# Single substitutions in a minibinder against nucleoid-associated protein Y981_01010

Target, nucleoid-associated protein Y981_01010: MMPDFMKKAQELQEKMAKIQEDAGSRTVEGSAGGKMVTVTVNGRMEVVSLRIEPAILKNEDPAFIEDLIVAALNDGLKKARDMMAQSLLEASGLPPGLGGFPGL

Starting minibinder, 78 residues: SRLRGLTREERRRIFEENKEEIIRFFKENLEQFVWLFRVMFGVPEEKLEQLRHPEEYGLDPDEVYFRNFERVIPVLAQ

In silico complex, binder last:
């Protein structure tokens, strides 16, 4: 029992390390306001780029633009987390739908 | 895998019999398991800090590590 656990735990750790090594090269796009603001976020949860539609820079309140940036960032960060969670799920072999919390 | 179908009592026995090795493995890979728990299981940041520093939160470290052991078993049972 214990040698089997340790072997599988070491295999999981190796899979996690590979997923983390590749995380910086994998990206998703977050957006808000029908793509008035878009962001690119990588699997390391780093914001790679931000684009704001030029028209809204000229025509909108700064507060509105700030709200769109926050919304786009949160959308991108969520998608990046979901991307990494999916990679871990696939590597683990767990059934779909167990990406949630045990007992909470 | 022989990890399938274990009762909680069996998991406790395995943990207690192998405690030092299991705890050492989690400590050596702490941030990877924190990352796993955050990303795969959605563990809140407050509880992740309790994993890192259980004594600072008045928690029994052995019970925290037992819970970590139990949480990982379904992942490994595949």
């Amino acid at each position: 029992m214990m040698p089997d656990f340790m072997k599988k735990a070491q295999e999981l750790q190796e899979k996690m390390a590979k997923i983390q090594e590749d995380a910086g090269s994998r990206t998703v796009e977050g957006s808000a306001g029908g793509k008035m603001v878009t962001v690119t976020v990588n699997g390391r949860m780093e914001v790679v780029s931000l684009r704001i539609e030029p028209a809204i820079l000229k025509n909108e309140d700064p507060a509105f633009i700030e709200d769109l940036i926050v919304a786009a960032l949160n959308d991108g960060l969520k998608k990046a987390r979901d991307m990494m969670a999916q990679s871990l799920l696939e590597a683990s072999g767990l059934p779909p739908g167990l990406g949630g919390f045990p007992g909470l | 895998s022989r990890l399938r179908g274990l009762t909680r009592e069996e998991r406790r026995r395995i943990f207690e019999e192998n405690k030092e090795e299991i705890i050492r493995f989690f400590k050596e890979n702490l941030e990877q398991f924190v990352w796993l728990f955050r990303v795969m299981f959605g563990v809140p940041e407050e509880k992740l800090e309790q994993l890192r520093h259980p004594e600072e939160y008045g928690l029994d470290p052995d019970e925290v590590y037992f819970r970590n052991f139990e949480r990982v078993i379904p992942v490994l049972a595949q």

The site comprises the target's largely helical stretch from Met1 to Gln20, a helical segment from Met84 to Ser92, and the loop that follows. It is rich in methionine, leucine and phenylalanine, interspersed with polar side chains. All structures and outcomes here are computed predictions, not laboratory measurements. Each variant makes one substitution in the best design so far and is compared with that binder.

## 1. Phe69 to Arg

The model predicts that Phe69 to Arg weakens the interface. Phe69, in the binder's third helix, rests against target Phe5, whereas arginine finds no lasting partner. The binder shifts, bringing its Ile14, Phe15 and Asn18 onto that ring. A charged side chain probably makes a poor cover for this nonpolar spot.

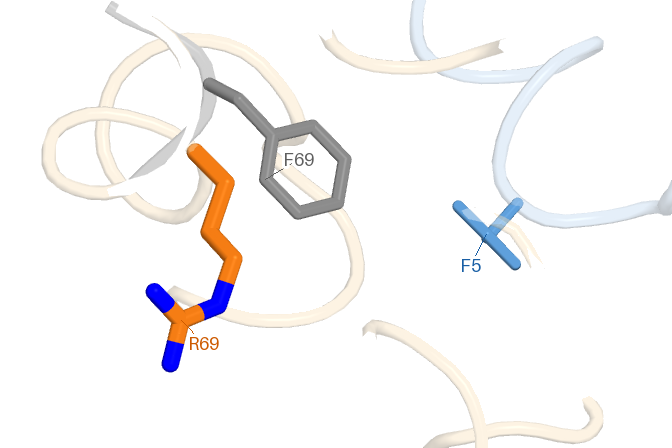
Phe69 to Arg beside target Phe5, with the old side chain gray, the new one orange and target residues blue. The close-ups each come from a single predicted structure, whose polar contacts are dashed; the text goes by what most predictions agree on, which may be fewer bonds.

## 2. Ile14 to Trp

For Ile14 to Trp, predicted binding suffers. Ile14, in the binder's first helix, contacts target Met1. The variant cannot be placed reliably on the target, so crowding by the much larger indole ring is only a possible explanation.

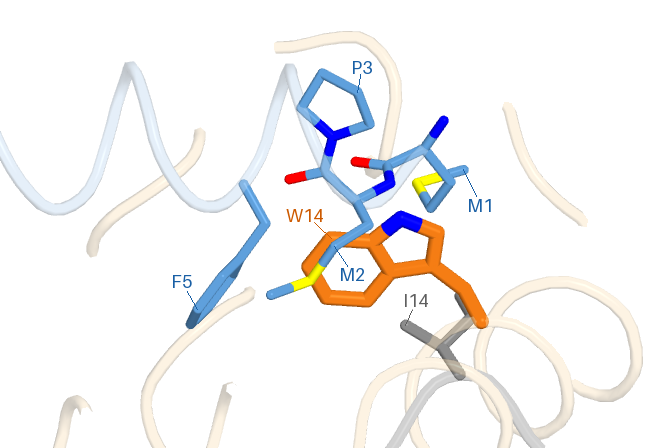
Ile14 to Trp, laid onto the earlier pose, with target Met1, Met2, Pro3 and Phe5.

## 3. Arg38 to Tyr

With Arg38 to Tyr in place, modelled binding stays about level. Arginine at this first-helix position only grazes target Arg81, while tyrosine lies against both Arg81 and Met45 of the target. The added contact brings no clear benefit, and the substitution is not carried forward.

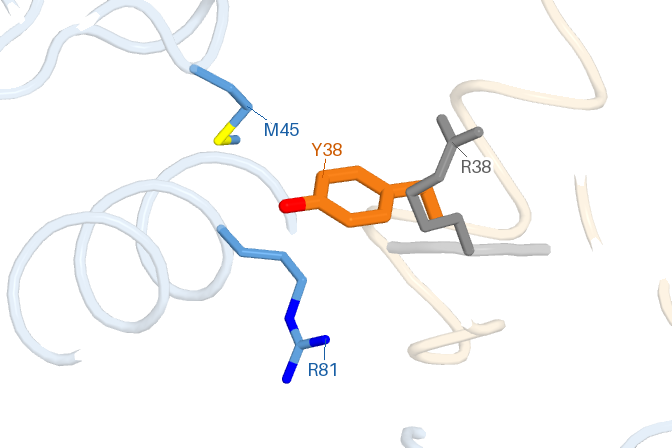
Arg38 to Tyr with target Met45 and Arg81.

## 4. Gln32 to Phe

Gln32 to Phe is predicted to be far worse. From the first helix, Gln32 hydrogen-bonds to target Gln13 and Gln20. A phenyl ring cannot replace the amide's donor and acceptor, which likely explains the loss, although the variant yields no dependable bound arrangement to inspect.

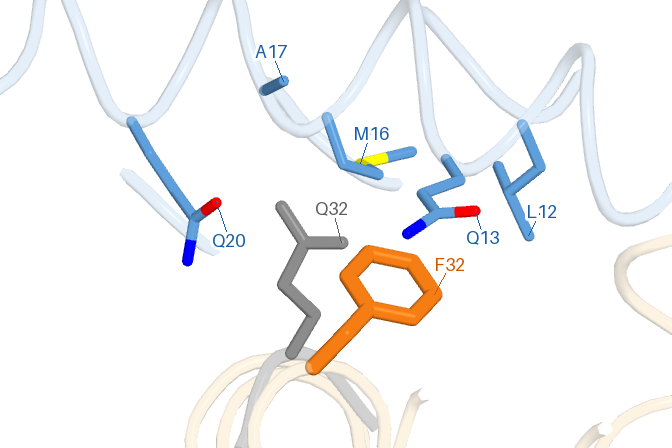
Gln32 to Phe among target Leu12, Gln13, Met16, Ala17 and Gln20.

## 5. Phe25 to Leu

Phe25 to Leu is a predicted setback. The ring, on the first helix, spans target Met6, Ala9 and Gln10; leucine instead meets target Phe5 and Met6. It preserves the hydrophobic character but apparently lacks the breadth to cover the same stretch of helix.

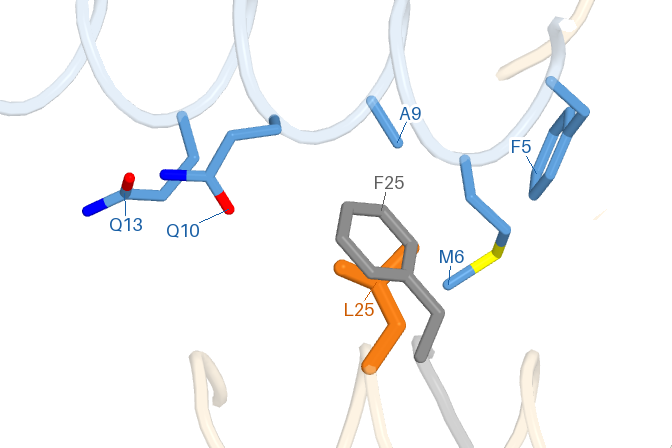
Phe25 to Leu with target Phe5, Met6, Ala9, Gln10 and Gln13.

## 6. Ser1 to Arg

Computed affinity after Ser1 to Arg stands below that of the best design so far. The binder's N-terminal serine brushes target Asp4 and Lys8, and arginine only skims Asp4 despite their opposite charges. Elsewhere, binder Glu21 leaves target Met2 and binder Ile73 leaves target Phe5, but the local contacts do not explain the decline.

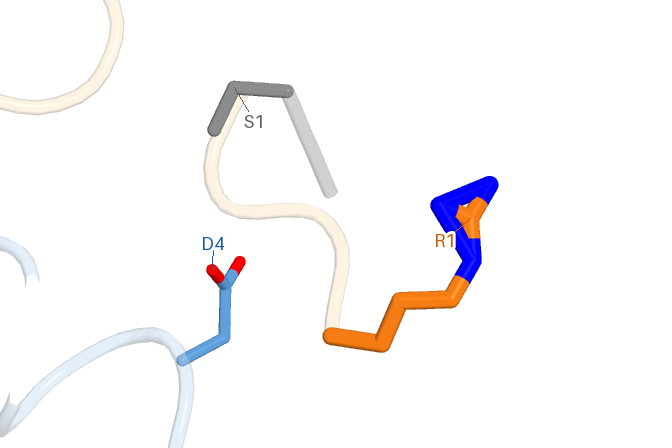
Ser1 to Arg near target Asp4, with the old binder laid onto the new pose.

## 7. Phe25 to Trp

According to the model, Phe25 to Trp weakens the interface. Tryptophan keeps target Ala9, trades target Met6 and Gln10 for Phe5 and Gln13, and hydrogen-bonds to the latter. Binder Asn29 also gains a bond to target Gln13, while binder Gln32 loses its own. The larger ring seems to disturb an existing fit by more than the new bonds repay.

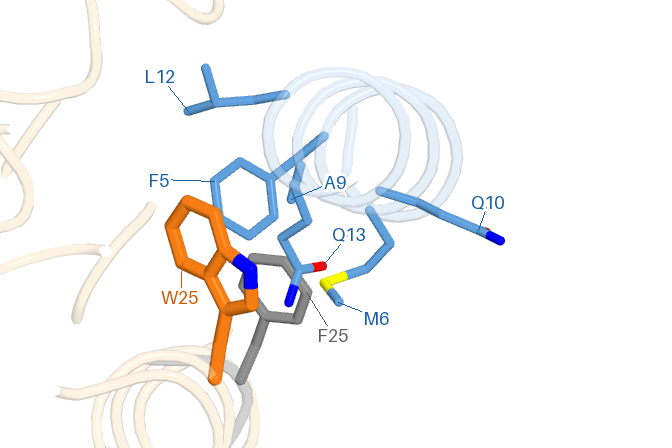
Phe25 to Trp with target Phe5, Met6, Ala9, Gln10 and Gln13.

## 8. Leu6 to Phe

In the case of Leu6 to Phe, expected binding declines. Both side chains reach target Met1 from the binder's N-terminal loop, so the ring acquires no new partner. Small rearrangements occur elsewhere, including the separation of binder Ile73 from target Phe5, but none clearly accounts for the result.

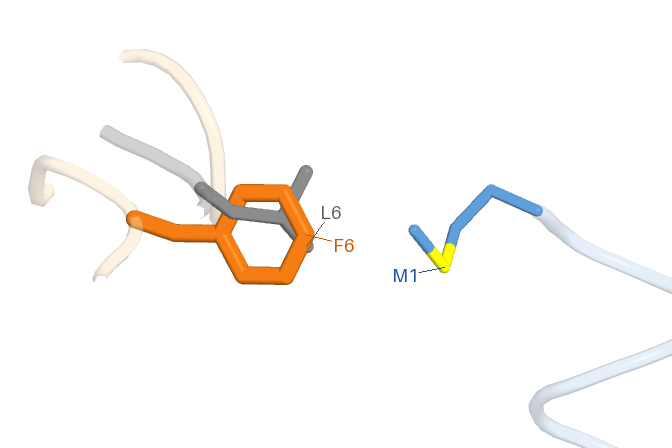
Leu6 to Phe beside target Met1.

## 9. Phe25 to Met

With Phe25 changed to Met, predicted binding falls. Methionine touches only target Phe5, abandoning target Met6, Ala9 and Gln10. Since leucine, tryptophan and methionine each give up some or all of this patch, its shape appears to suit phenylalanine in particular.

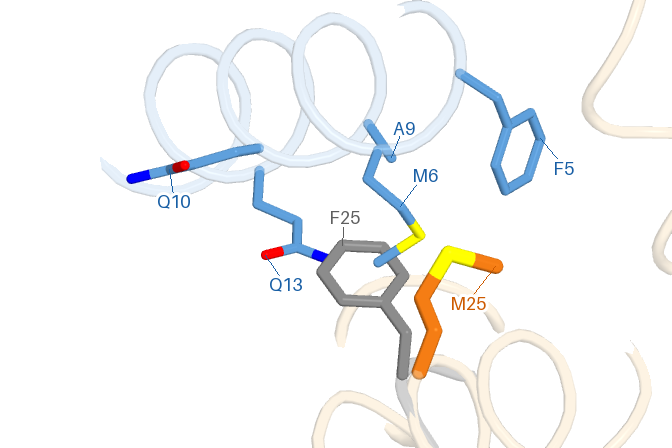
Phe25 to Met with target Phe5, Met6, Ala9, Gln10 and Gln13.

## 10. Met40 to Thr

Met40 to Thr is predicted to be better, and it is carried forward. Late in the first helix, methionine contacts target Leu88 and Leu94; threonine keeps Leu94 and exchanges Leu88 for Leu89. Neighbouring binder Val39 also reaches target Leu89, and binder Gln32 meets target Met16. The shorter, branched side chain may let the helix settle more comfortably against these leucines.

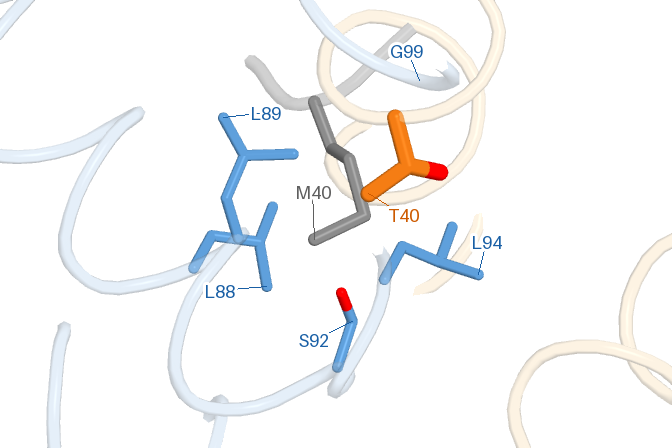
Met40 to Thr among target Leu88, Leu89, Ser92, Leu94 and Gly99.

## 11. Pro74 to Ala

Pro74 to Ala is a computed improvement and joins Thr40 in the best design so far. Proline, in the third helix, has no persistent target contact, whereas alanine sits against target Phe101. Binder Phe41 also engages that ring, and binder Arg71 hydrogen-bonds to the backbone of target Leu104. Replacing proline restores a backbone NH, which may regularize the helix and help it receive the target's loop.

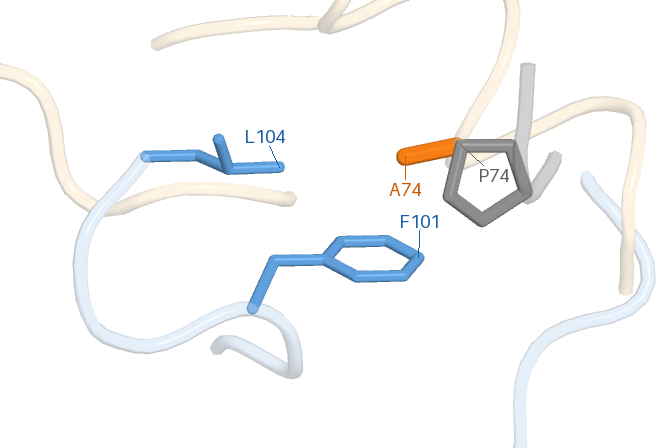
Pro74 to Ala with target Phe101 and Leu104.

## 12. Arg38 to Phe

Predicted affinity after Arg38 to Phe stands far below that of the best design so far. Arginine now has no stable partner, and phenylalanine reaches target Met45 and Arg81, as tyrosine does in variant 3. However, binder Asn29 loses its hydrogen bond to target Gln13, and binder Gln32 and Leu36 part from target Met16 and Leu88, respectively. The new contacts may come at the expense of central ones. Because the tyrosine variant has a different parent design, the contrast cannot be assigned to its hydroxyl.

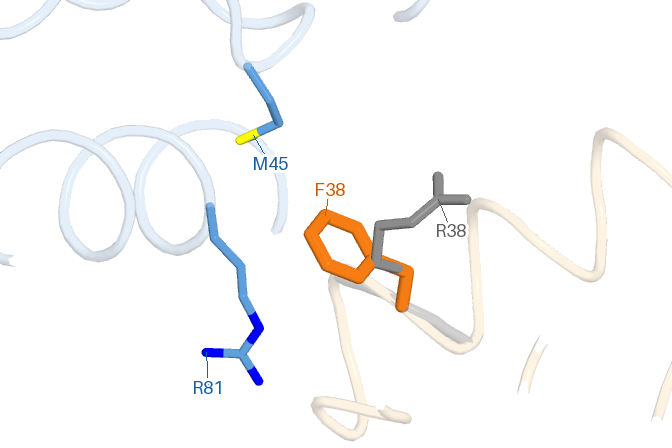
Arg38 to Phe near target Met45 and Arg81, with the old binder laid onto the new pose.

## 13. Gln78 to Leu

The model indicates that Gln78 to Leu weakens the interface. At the binder's C-terminus, either residue contacts target Leu94 and Phe101. Leucine might seem the natural match for such nonpolar neighbours, and the unchanged contacts leave the result unexplained.

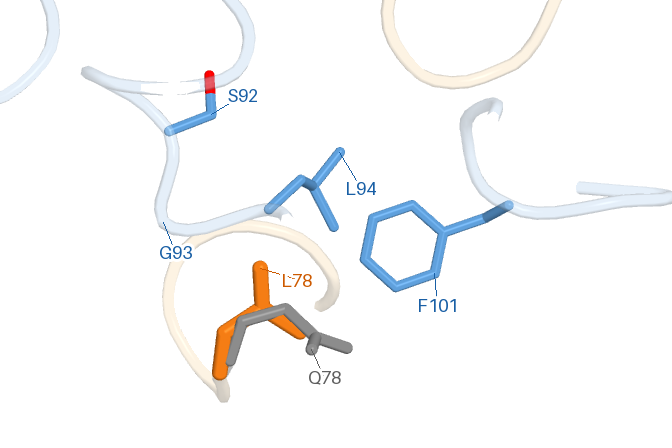
Gln78 to Leu with target Ser92, Gly93, Leu94 and Phe101.

## 14. Trp35 to Phe

For Trp35 to Phe, modelled binding suffers severely. From the first helix, tryptophan bridges both helical parts of the site, touching target Met16, Ile19 and Gln20 on one side and Met84 and Leu88 on the other. Phenylalanine loses Met16 and Leu88, and the binder moves, giving up contacts with target Met1 and Met2. The smaller ring probably cannot fill the space.

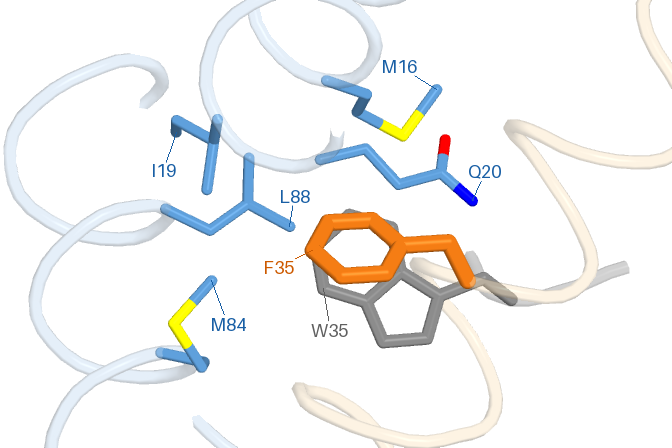
Trp35 to Phe among target Met16, Ile19, Gln20, Met84 and Leu88.

## 15. Thr40 to Met

With Thr40 returned to Met, computed binding falls. Threonine contacts only target Leu94 here, while methionine reaches target Ala85, Leu88, Leu89 and Phe101. Yet binder Asn29, Gln32 and Leu36 lose the same interactions as in variant 12. The longer side chain may hold the rest of the helix out of position, and threonine is favored with either proline or alanine at binder position 74.

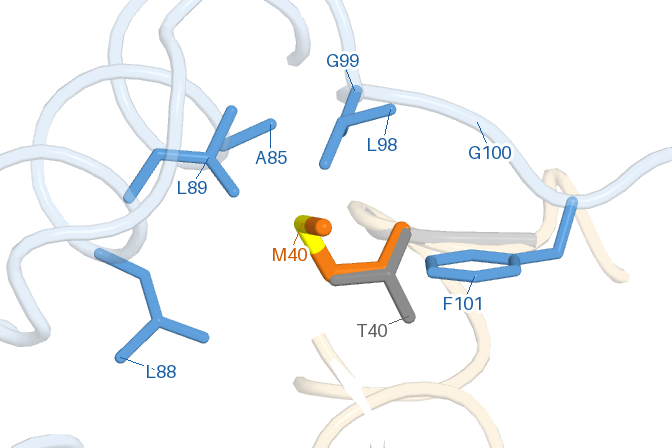
Thr40 to Met near target Ala85, Leu88, Leu89 and Phe101, with the old binder laid onto the new pose.

## 16. Ala74 to Arg

Ala74 to Arg comes out far worse in the prediction. Alanine's contact with target Phe101 disappears, arginine establishes nothing lasting in its place, and the binder repositions. A long, charged side chain seems ill suited to a spot where a methyl group meets an aromatic ring.

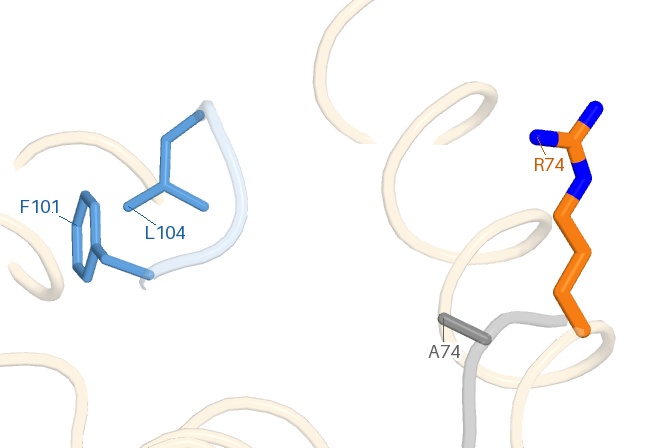
Ala74 to Arg with target Phe101 and Leu104.

## 17. Phe41 to Val

Phe41 to Val is a large predicted setback. Phenylalanine, late in the first helix, contacts target Phe101 and Leu104. Valine keeps Phe101 but trades Leu104 for target Leu98, and the binder shifts away from contacts with target Met1 and Met2. The ring's reach is probably needed to hold the target's loop in its earlier arrangement.

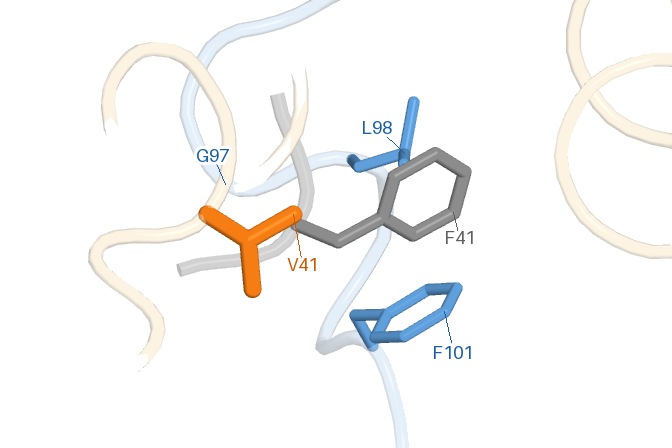
Phe41 to Val near target Gly97, Leu98 and Phe101, with the old binder laid onto the new pose.

## 18. Glu21 to Lys

Expected affinity after Glu21 to Lys is about level with that of the best design so far. Both side chains extend from the first helix to target Met2 and Met6, suggesting that their methylene groups matter more than their charge. Glu21 is retained.

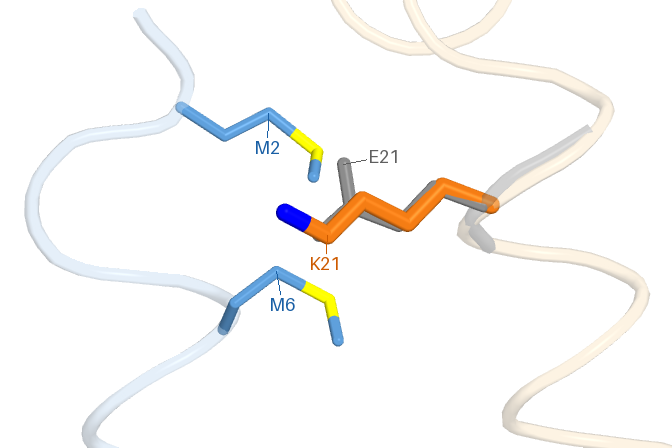
Glu21 to Lys with target Met2 and Met6.

## Resulting design

The best design overall carries Met40 to Thr and Pro74 to Ala. It is predicted to be far better than the starting binder, and its interface is modelled with confidence.

Final sequence: SRLRGLTREERRRIFEENKEEIIRFFKENLEQFVWLFRVTFGVPEEKLEQLRHPEEYGLDPDEVYFRNFERVIAVLAQ

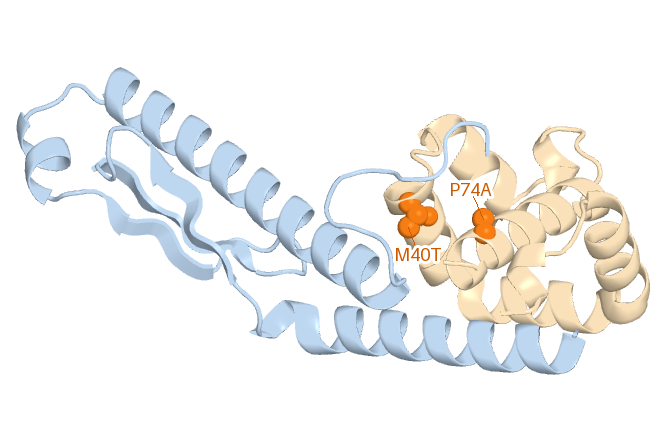
The final complex, with the target pale blue, the binder pale orange and the substituted Thr40 and Ala74 side chains as orange spheres.

## What this target wants from a binder

The predictions favor an interface carried mainly by the binder's first helix. It needs aromatic side chains of the appropriate size: Phe25 over target Met6, Ala9 and Gln10, Trp35 between the target's helical segments, and Phe41 against target Phe101 and Leu104. Among them, binder Gln32 supplies an amide that hydrogen-bonds to target Gln13 and Gln20. From the third helix, binder Phe69 provides nonpolar cover for target Phe5.

Small residues are favored beside the target's loop: threonine at binder position 40, next to target Leu94, and alanine at binder position 74, against target Phe101. Binder position 21 tolerates either charge.

The predictions argue against arginine at binder positions 69 and 74, smaller side chains at 35 and 41, tryptophan at 14, and phenylalanine at 32 or 38. The substitutions tried near the binder's ends also fare worse. Extra contacts at a single position are a poor guide, especially when they accompany losses along the rest of the first helix.